The target is a response regulator from Pedobacter.

Target sequence: MKPKIFILEDDESIRDLYPYILGEENYDMSTFSCAKDFKKKIREIPQMYILDVMLPDGNGLDIYKELQENPATANVPVLIMSAHEDPVYVRKQFPGVSFLAKPFDIVNLIDSVAKNIRLAGA

Starting minibinder sequence: MKEREKRLALRLLLMLEFLQEKNEKSPKVVRKIARLRRMVMEVIEASPEEQKAMLQKVIDDMKEVKKLVKPKDKKAAQQIIVFMEEIKERL

Predicted complex (target, then binder):
Amino acid sequence: MKPKIFILEDDESIRDLYPYILGEENYDMSTFSCAKDFKKKIREIPQMYILDVMLPDGNGLDIYKELQENPATANVPVLIMSAHEDPVYVRKQFPGVSFLAKPFDIVNLIDSVAKNIRLAGA
Amino acid sequence: MKEREKRLALRLLLMLEFLQEKNEKSPKVVRKIARLRRMVMEVIEASPEEQKAMLQKVIDDMKEVKKLVKPKDKKAAQQIIVFMEEIKERL
């Protein structure tokens, strides 16, 4: 079974690009355009989350905090994607969290996902 | 071309195919992307000394394609350009 990844990204063209970036042959990806739709699937637990900070109906960091507070999801790897203005804030609030600035380095994204999935599978 | 960079270039070909499909109703965009895909194949097979310059030509042409894709696809086109730049810097 391919590892399942939940991806919360509000831009349709970037959201649709993820399967080509990461490869459908490597991962089972579910994408969500807003926090509301993501929360409808909160009871499904993937092997990794990728969360955009800026969402039309909320903040991806609040979602990350909710995931950390829930024992069922607290140990699931999370990658935070944000505009460059957010890196200082994110690192202060969540030291050690995986983080990439947008527009993102695709090679770093590919490598970060592979690393987090490998670690989670241990 | 080293194995890692070759695999990245093959991934790039898939992303270009995706963008071509998203813009299938524009014959001009379809033709330009088809040409870009052929040029990337040529980069993969070229000598190391030529690869960076050839890929720069692909990048320049992709910037023109970005101007022609649907507005909602411009961010994906830009992300593809960033990826091309990343591959070039590794050559």

All structures and binding effects here are model predictions, so experiments could tell a different story.

## Mutant 1

What's the likely effect of giving the binder isoleucine in place of both Arg11 and Leu13, and glutamine in place of Glu86?

Prediction: A gain in binding. Gln86 keeps the hydrogen bond to the target's Ile106 backbone without putting a negative charge beside its Asp105. Ile11 gives up a salt bridge to target Glu25, and position 13 makes no lasting contact either way. Reduced repulsion may help, but no single mutation can take the credit. This mutant becomes the baseline, which each later mutant builds on until one improves on it.

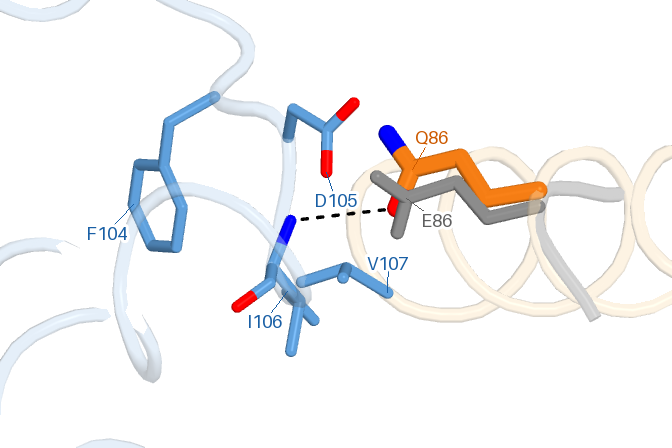
Glutamine in place of Glu86 near target Asp105 and Ile106, with the old side chain gray, the new one orange and target residues blue. Dashes in these pictures mark polar contacts in a single prediction; the text follows the consensus of the predictions, so the two can differ.

## Mutant 2

Do aspartate in place of Lys72, asparagine in place of Ala76 and glutamate in place of Gln86 disrupt the binder's association with the target?

Prediction: Yes, severely. In the baseline, the backbones of Lys72 and Ala76, on helix 4, hydrogen-bond to target Ser13. The mutant cannot be placed reliably, so crowding by the larger Asn76 is only a guess.

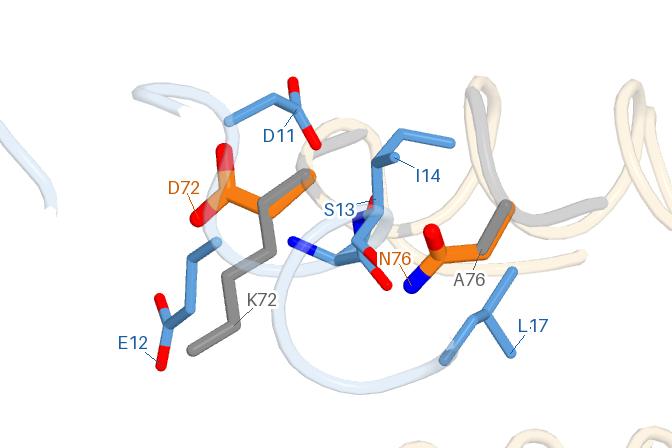
Asparagine in place of Ala76 and aspartate in place of Lys72, overlaid on the baseline's pose near target Glu12 and Ser13.

## Mutant 3

Do isoleucine in place of Met15 and glutamine in place of Asp73 improve the binder's recognition of the target?

Prediction: Yes, recognition improves. On helix 1, Met15 touched the target's Leu17, Ile21 and Ile106, whereas Ile15 rests against its Leu17 and Tyr20. Position 73 only grazes target Ser13 before and after. A stiffer hydrophobic side chain may help, as may shedding negative charge near an acidic surface. Both mutations join the baseline.

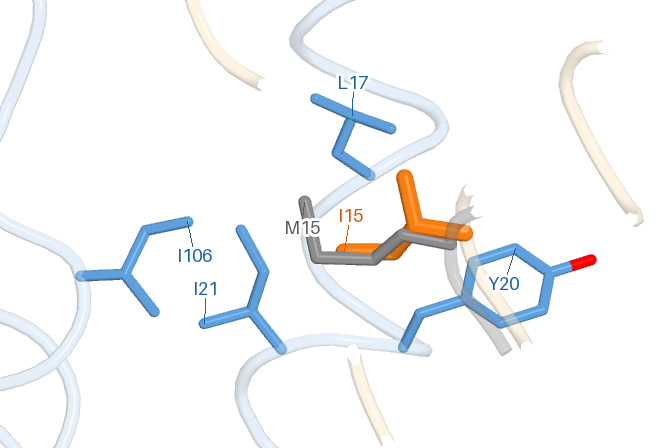
Isoleucine in place of Met15, with target Leu17, Tyr20, Ile21 and Ile106.

## Mutant 4

Can leucine in place of the binder's Val82 be regarded as beneficial for engaging the target?

Prediction: No, it is inconsequential. Both side chains lean on Pro103 in a target loop, and the extra carbon appears to add little. Val82 stays.

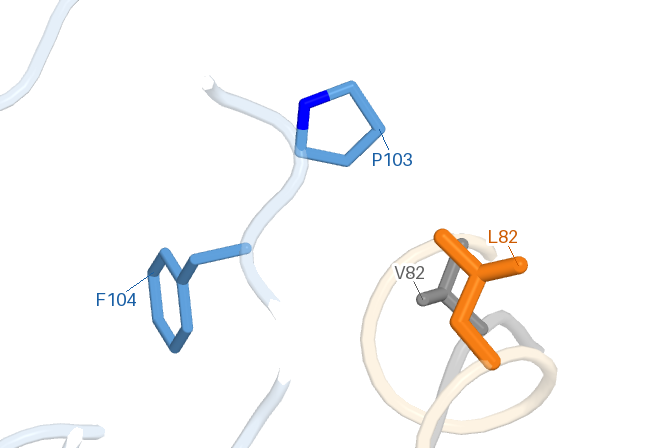
Leucine in place of Val82, beside target Pro103 and Phe104.

## Mutant 5

Do lysine in place of Arg4 and arginine in place of Lys22, both on binder helix 1, reduce binding?

Prediction: No, binding holds. Position 4 loses its salt bridge to target Asp111, while Arg22 forms one with target Asp16. The changes may cancel, or neither may matter much. Neither is kept.

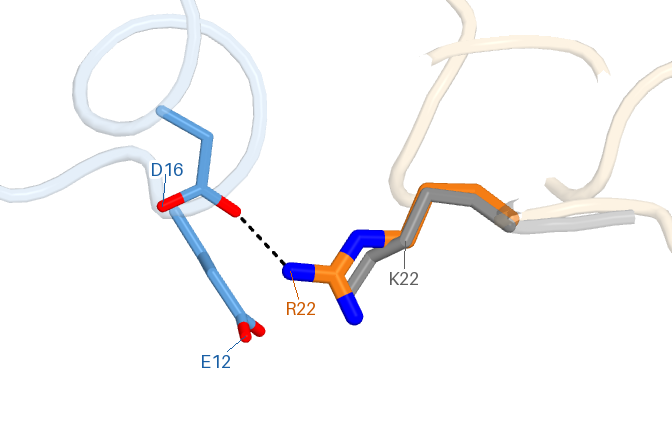
Arginine in place of Lys22, near target Glu12 and Asp16.

## Mutant 6

How does a binder with arginine in place of Lys72 stack up against the baseline?

Prediction: Roughly level. The hydrogen bond to target Ser13 survives, which makes sense because it comes from the binder's backbone.

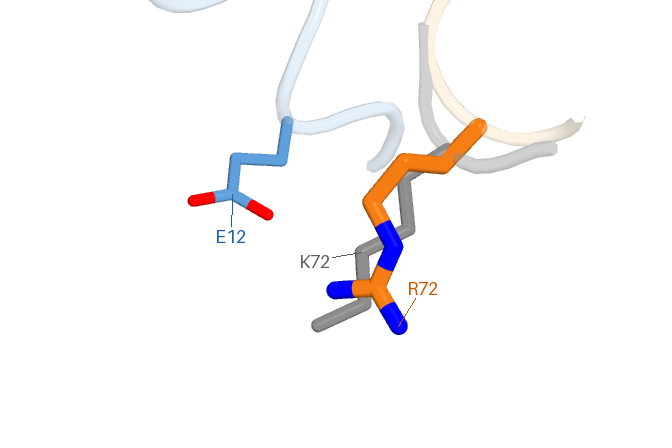
Arginine in place of Lys72, near target Glu12.

## Mutant 7

What's the likely effect of glutamine in place of Arg4, methionine in place of Gln79 and lysine in place of Arg90 in the binder?

Prediction: A loss in binding. Met79 still contacts the target's Ile14, Leu17 and Phe104, but lacks the amide that hydrogen-bonded to the Phe104 backbone. The salt bridge to target Asp111 and Ala76's bond to target Ser13 also go, while Lys90 stays against target Val107. The missing amide is a plausible cause, though it is not tested alone.

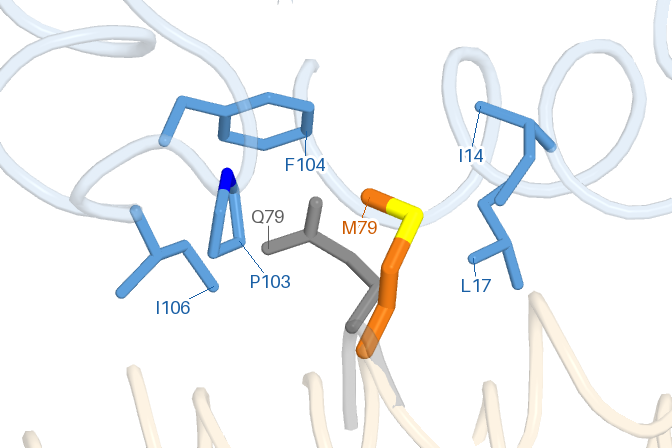
Methionine in place of Gln79, among target Ile14, Leu17 and Phe104.

## Mutant 8

Do valine in place of Ile11, phenylalanine in place of Leu14 and glutamine in place of Lys75 disrupt the binder's association with the target?

Prediction: Yes, badly. Binder positions 11 and 14 remain marginal contacts. Neutral Gln75 still touches target Ile14 but loses the salt bridge to target Asp11, and hydrogen bonds from the binder's Ala76 and Gln86 disappear. That charge pair may help seat helix 4.

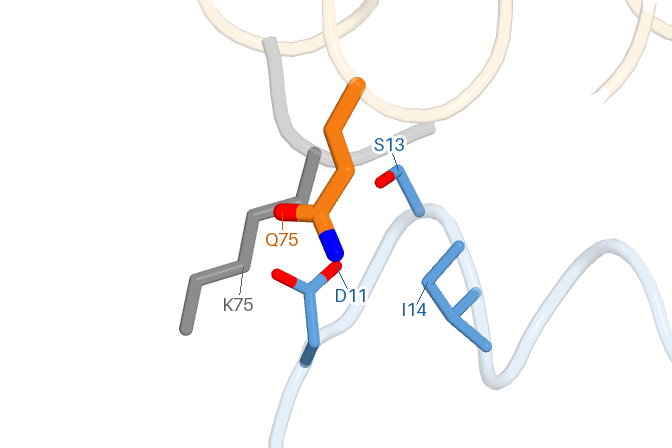
Glutamine in place of Lys75, near target Asp11, Ser13 and Ile14.

## Mutant 9

Does arginine in place of the binder's Gln78 confer better recognition of the target?

Prediction: No, recognition is unaffected. Arginine lies against target Pro103, which glutamine only brushed, but the added contact seems to be worth little.

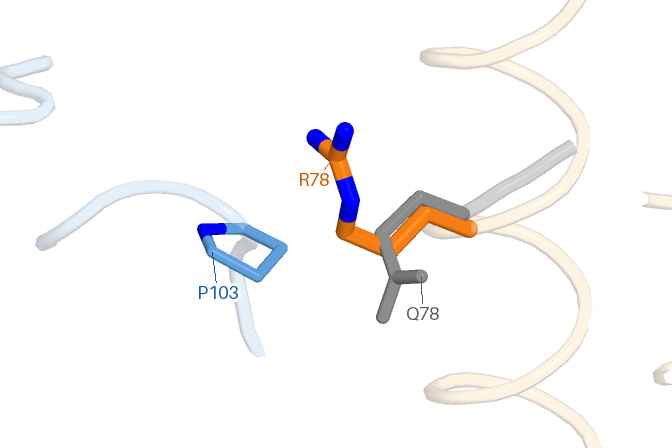
Arginine in place of Gln78, beside target Pro103.

## Mutant 10

Can arginine in place of Lys75, glycine in place of Ala76 and lysine in place of Gln79 be considered beneficial for the binder?

Prediction: No, they are highly detrimental. No dependable bound structure emerges. The original residues contact the target's Asp11, Ser13 and Phe104, respectively. Glycine may loosen helix 4, and Lys79 would bring a charge into a largely hydrophobic patch.

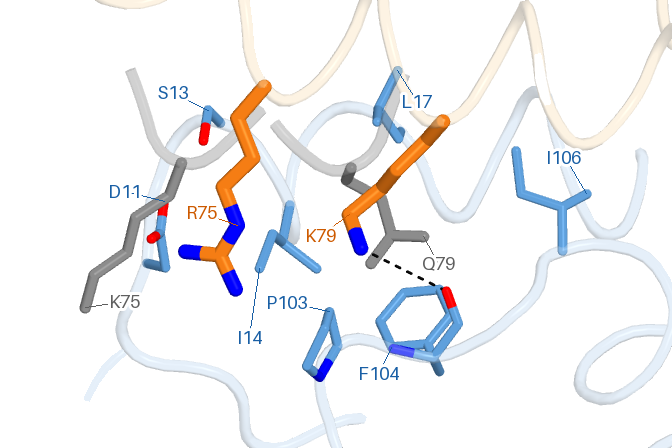
Lysine in place of Gln79 and arginine in place of Lys75, with target Asp11, Ile14 and Phe104.

## Mutant 11

Does serine in place of the binder's Lys72 reduce binding?

Prediction: No, binding holds. The backbone hydrogen bond to target Ser13 fades to a light touch, suggesting that neither this bond nor the positive charge is essential.

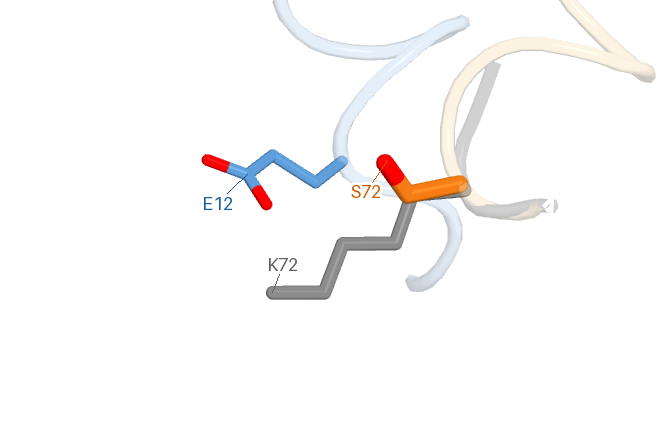
Serine in place of Lys72, near target Glu12.

## Mutant 12

How does a binder with leucine in place of Ala76 and isoleucine in place of Val82 compare with the baseline?

Prediction: It falls behind. Leu76 reaches target Leu17 but loses the backbone hydrogen bond to target Ser13, while Ile82 still meets target Pro103. Since position 82 tolerated leucine, bulk at 76 is the likelier problem, perhaps holding the helix away.

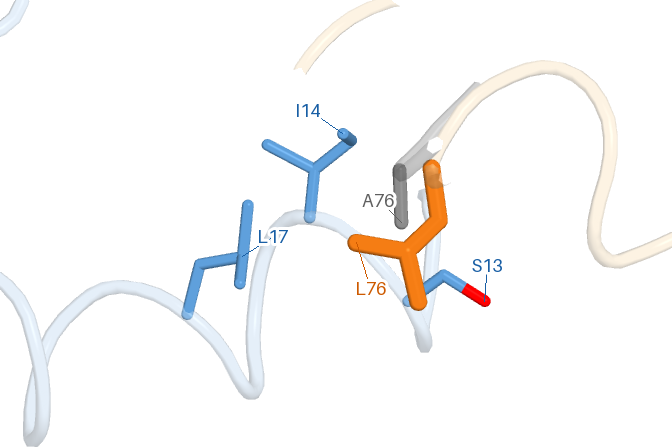
Leucine in place of Ala76, beside target Ser13, Ile14 and Leu17.

## Mutant 13

What's the likely effect of arginine in place of Leu8 and asparagine in place of Arg90 in the binder?

Prediction: A large loss in binding. Arg8 keeps contact with target Val107 and gains a salt bridge to target Asp105. However, the shorter Asn90 lets go of Val107, and Gln86 loses its bond to the target's Ile106 backbone. The new charge pair apparently cannot make up for disturbing this patch.

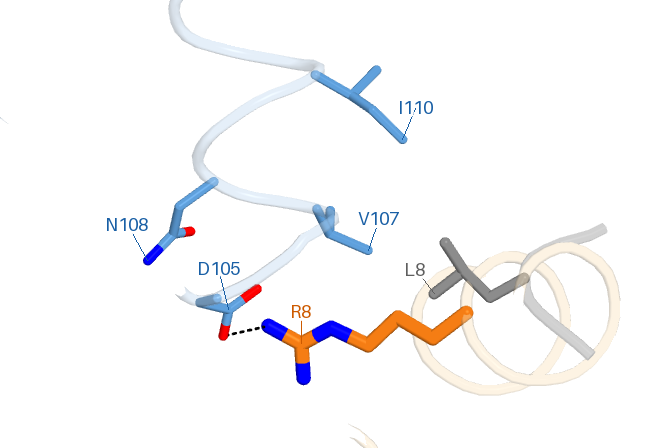
Arginine in place of Leu8, near target Asp105 and Val107.

## Mutant 14

Do leucine in place of Gln78, tryptophan in place of Gln79 and lysine in place of Gln86 disrupt the binder's association with the target?

Prediction: Yes, association is disrupted. Leu78 settles against target Pro103 and Trp79 reaches target Lys102, but positions 79 and 86 lose their hydrogen bonds to the target backbone. Ala76's bond to target Ser13 goes too. Extra packing seems a poor trade for these bonds.

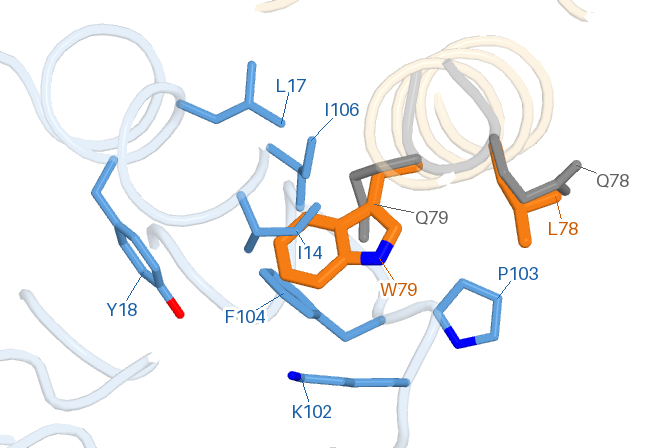
Tryptophan in place of Gln79 and leucine in place of Gln78, near target Lys102, Pro103 and Phe104.

## Mutant 15

Does leucine in place of the binder's Phe18 confer better recognition of the target?

Prediction: Yes, recognition improves. Leu18 keeps contact with the target's Asp16 and Tyr20 but leaves its Leu17. Nearby, binder Leu14 now meets target Tyr20, Ile15 shifts from that ring to target Ile21, and Lys22 gains a salt bridge to target Glu12. The smaller side chain may let helix 1 sit more comfortably. Leu18 joins the baseline.

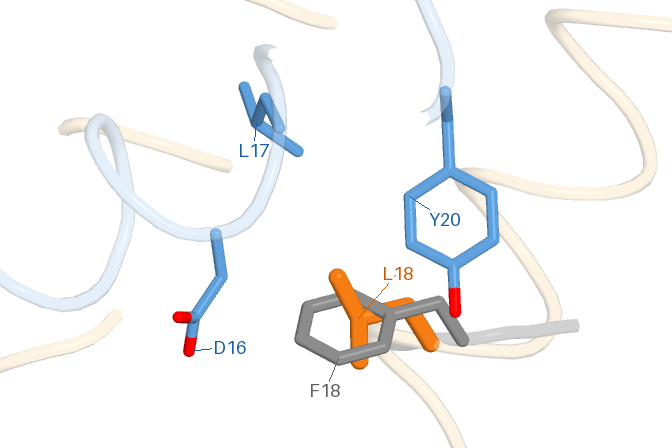
Leucine in place of Phe18, with target Asp16, Leu17 and Tyr20.

## Mutant 16

Are phenylalanine in place of Arg4, asparagine in place of Lys72 and arginine in place of Gln78 beneficial for the binder's engagement of the target?

Prediction: No, together they are inconsequential. Phe4 trades the salt bridge with target Asp111 for hydrophobic contact with target Val107. Asn72 loses the bond to target Ser13 and Arg78 leans on target Pro103, echoing earlier neutral changes.

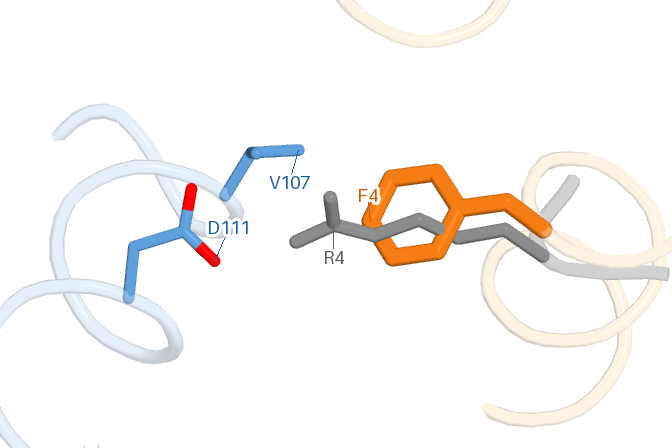
Phenylalanine in place of Arg4, near target Val107 and Asp111.

## Mutant 17

Does giving the binder arginine in place of Ile11, leucine in place of Ile80 and serine in place of Gln86 reduce binding?

Prediction: Yes, it reduces it. Arg11 restores the salt bridge to target Glu25, but binder Ile15 loses the target's Leu17 and Ile21 while regaining its Tyr20. Short Ser86 still bonds to target Asp105 but misses the Ile106 backbone next to it. Position 80 stays off the interface. Either the altered packing or the lost bond could be responsible.

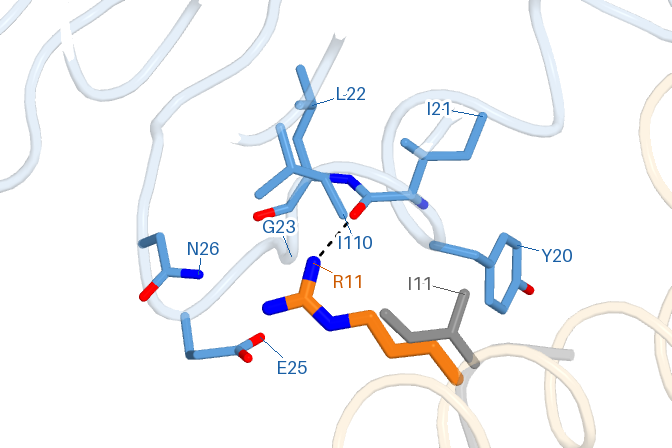
Arginine in place of Ile11, near target Ile21 and Glu25.

## Mutant 18

How does a binder with aspartate in place of Gln78 and tryptophan in place of Phe83 stack up against the baseline?

Prediction: Far behind. Phe83 touched only target Ile106, and Trp83 adds the target's Leu17, Ile21 and Phe104, including a backbone hydrogen bond. Asp78 makes no lasting contact, and binder Ile15 and Gln79 each lose some packing. The contacts do not readily explain so large a drop, though tryptophan may crowd its neighbors and aspartate may weaken the helix.

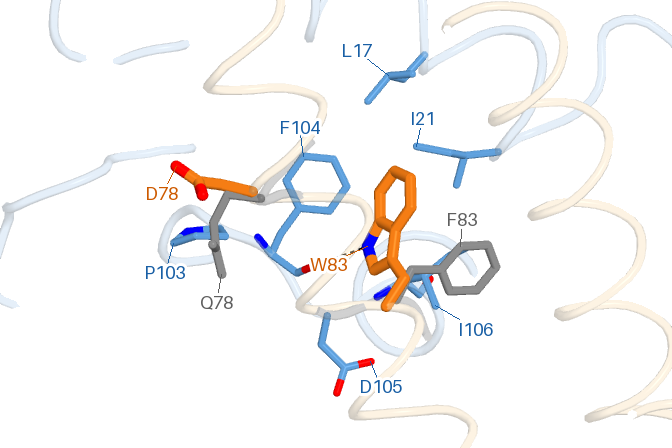
Tryptophan in place of Phe83 and aspartate in place of Gln78, with target Leu17, Pro103, Phe104 and Ile106.

## Mutant 19

What's the likely effect of glutamate in place of the binder's Gln86?

Prediction: No real change. Negative charge returns beside target Asp105, but the bond to the target's Ile106 backbone survives. That bond seems to matter more than charge, so position 86 alone probably explains neither the gain in mutant 1 nor the loss in mutant 2. Gln86 stays.

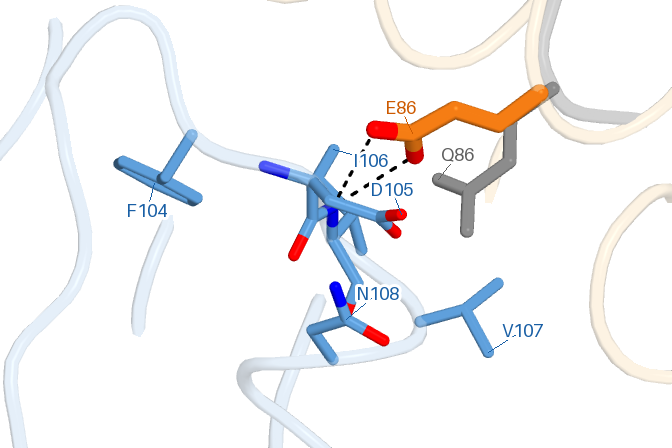
Glutamate in place of Gln86, beside target Asp105 and Ile106.

## What this target wants

The best design is mutant 15, predicted to bind far better than the start, with a confidently modelled interface. It carries forward Ile11, Ile13, Ile15, Leu18, Gln73 and Gln86.

Final sequence: MKEREKRLALILILILELLQEKNEKSPKVVRKIARLRRMVMEVIEASPEEQKAMLQKVIDDMKEVKKLVKPKQKKAAQQIIVFMEQIKERL

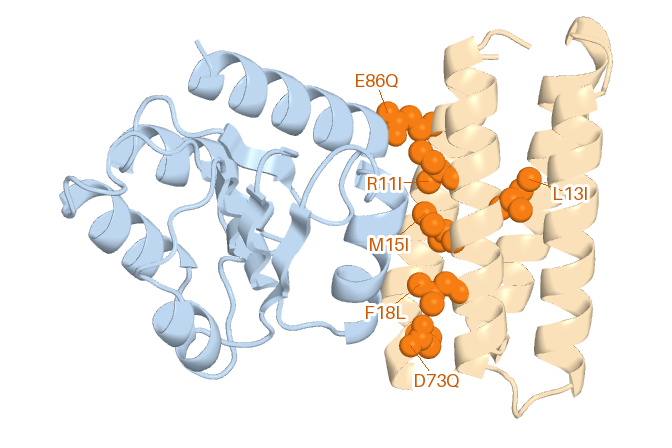
The final complex, with the target pale blue, the binder pale orange and side chains that differ from the start as orange spheres.

On binder helix 1, the predictions favor medium-sized aliphatic side chains: Leu14, Ile15 and Leu18 over the target's Leu17, Tyr20 and Ile21, and Leu8 against its Val107. Only Leu18's benefit is shown in isolation.

On helix 4, they favor lysine at 75 to pair with target Asp11, a small alanine at 76 against target Ser13, and glutamine at 79 to bond with the target's Phe104 backbone. Position 86 suits glutamine or glutamate, both long enough to reach the target's Ile106 backbone. Phe83 and valine or leucine at 82 supply hydrophobic contact, while positions 4, 72 and 78 accept several substitutions.

The predictions disfavor mutants that add bulk at 76, 79 or 83, remove the charge at 75, put arginine at 8 or give up the hydrogen bonds at 76, 79 and 86, though each warning comes from combined mutations. Preserving those bonds looks more valuable than adding contacts or salt bridges.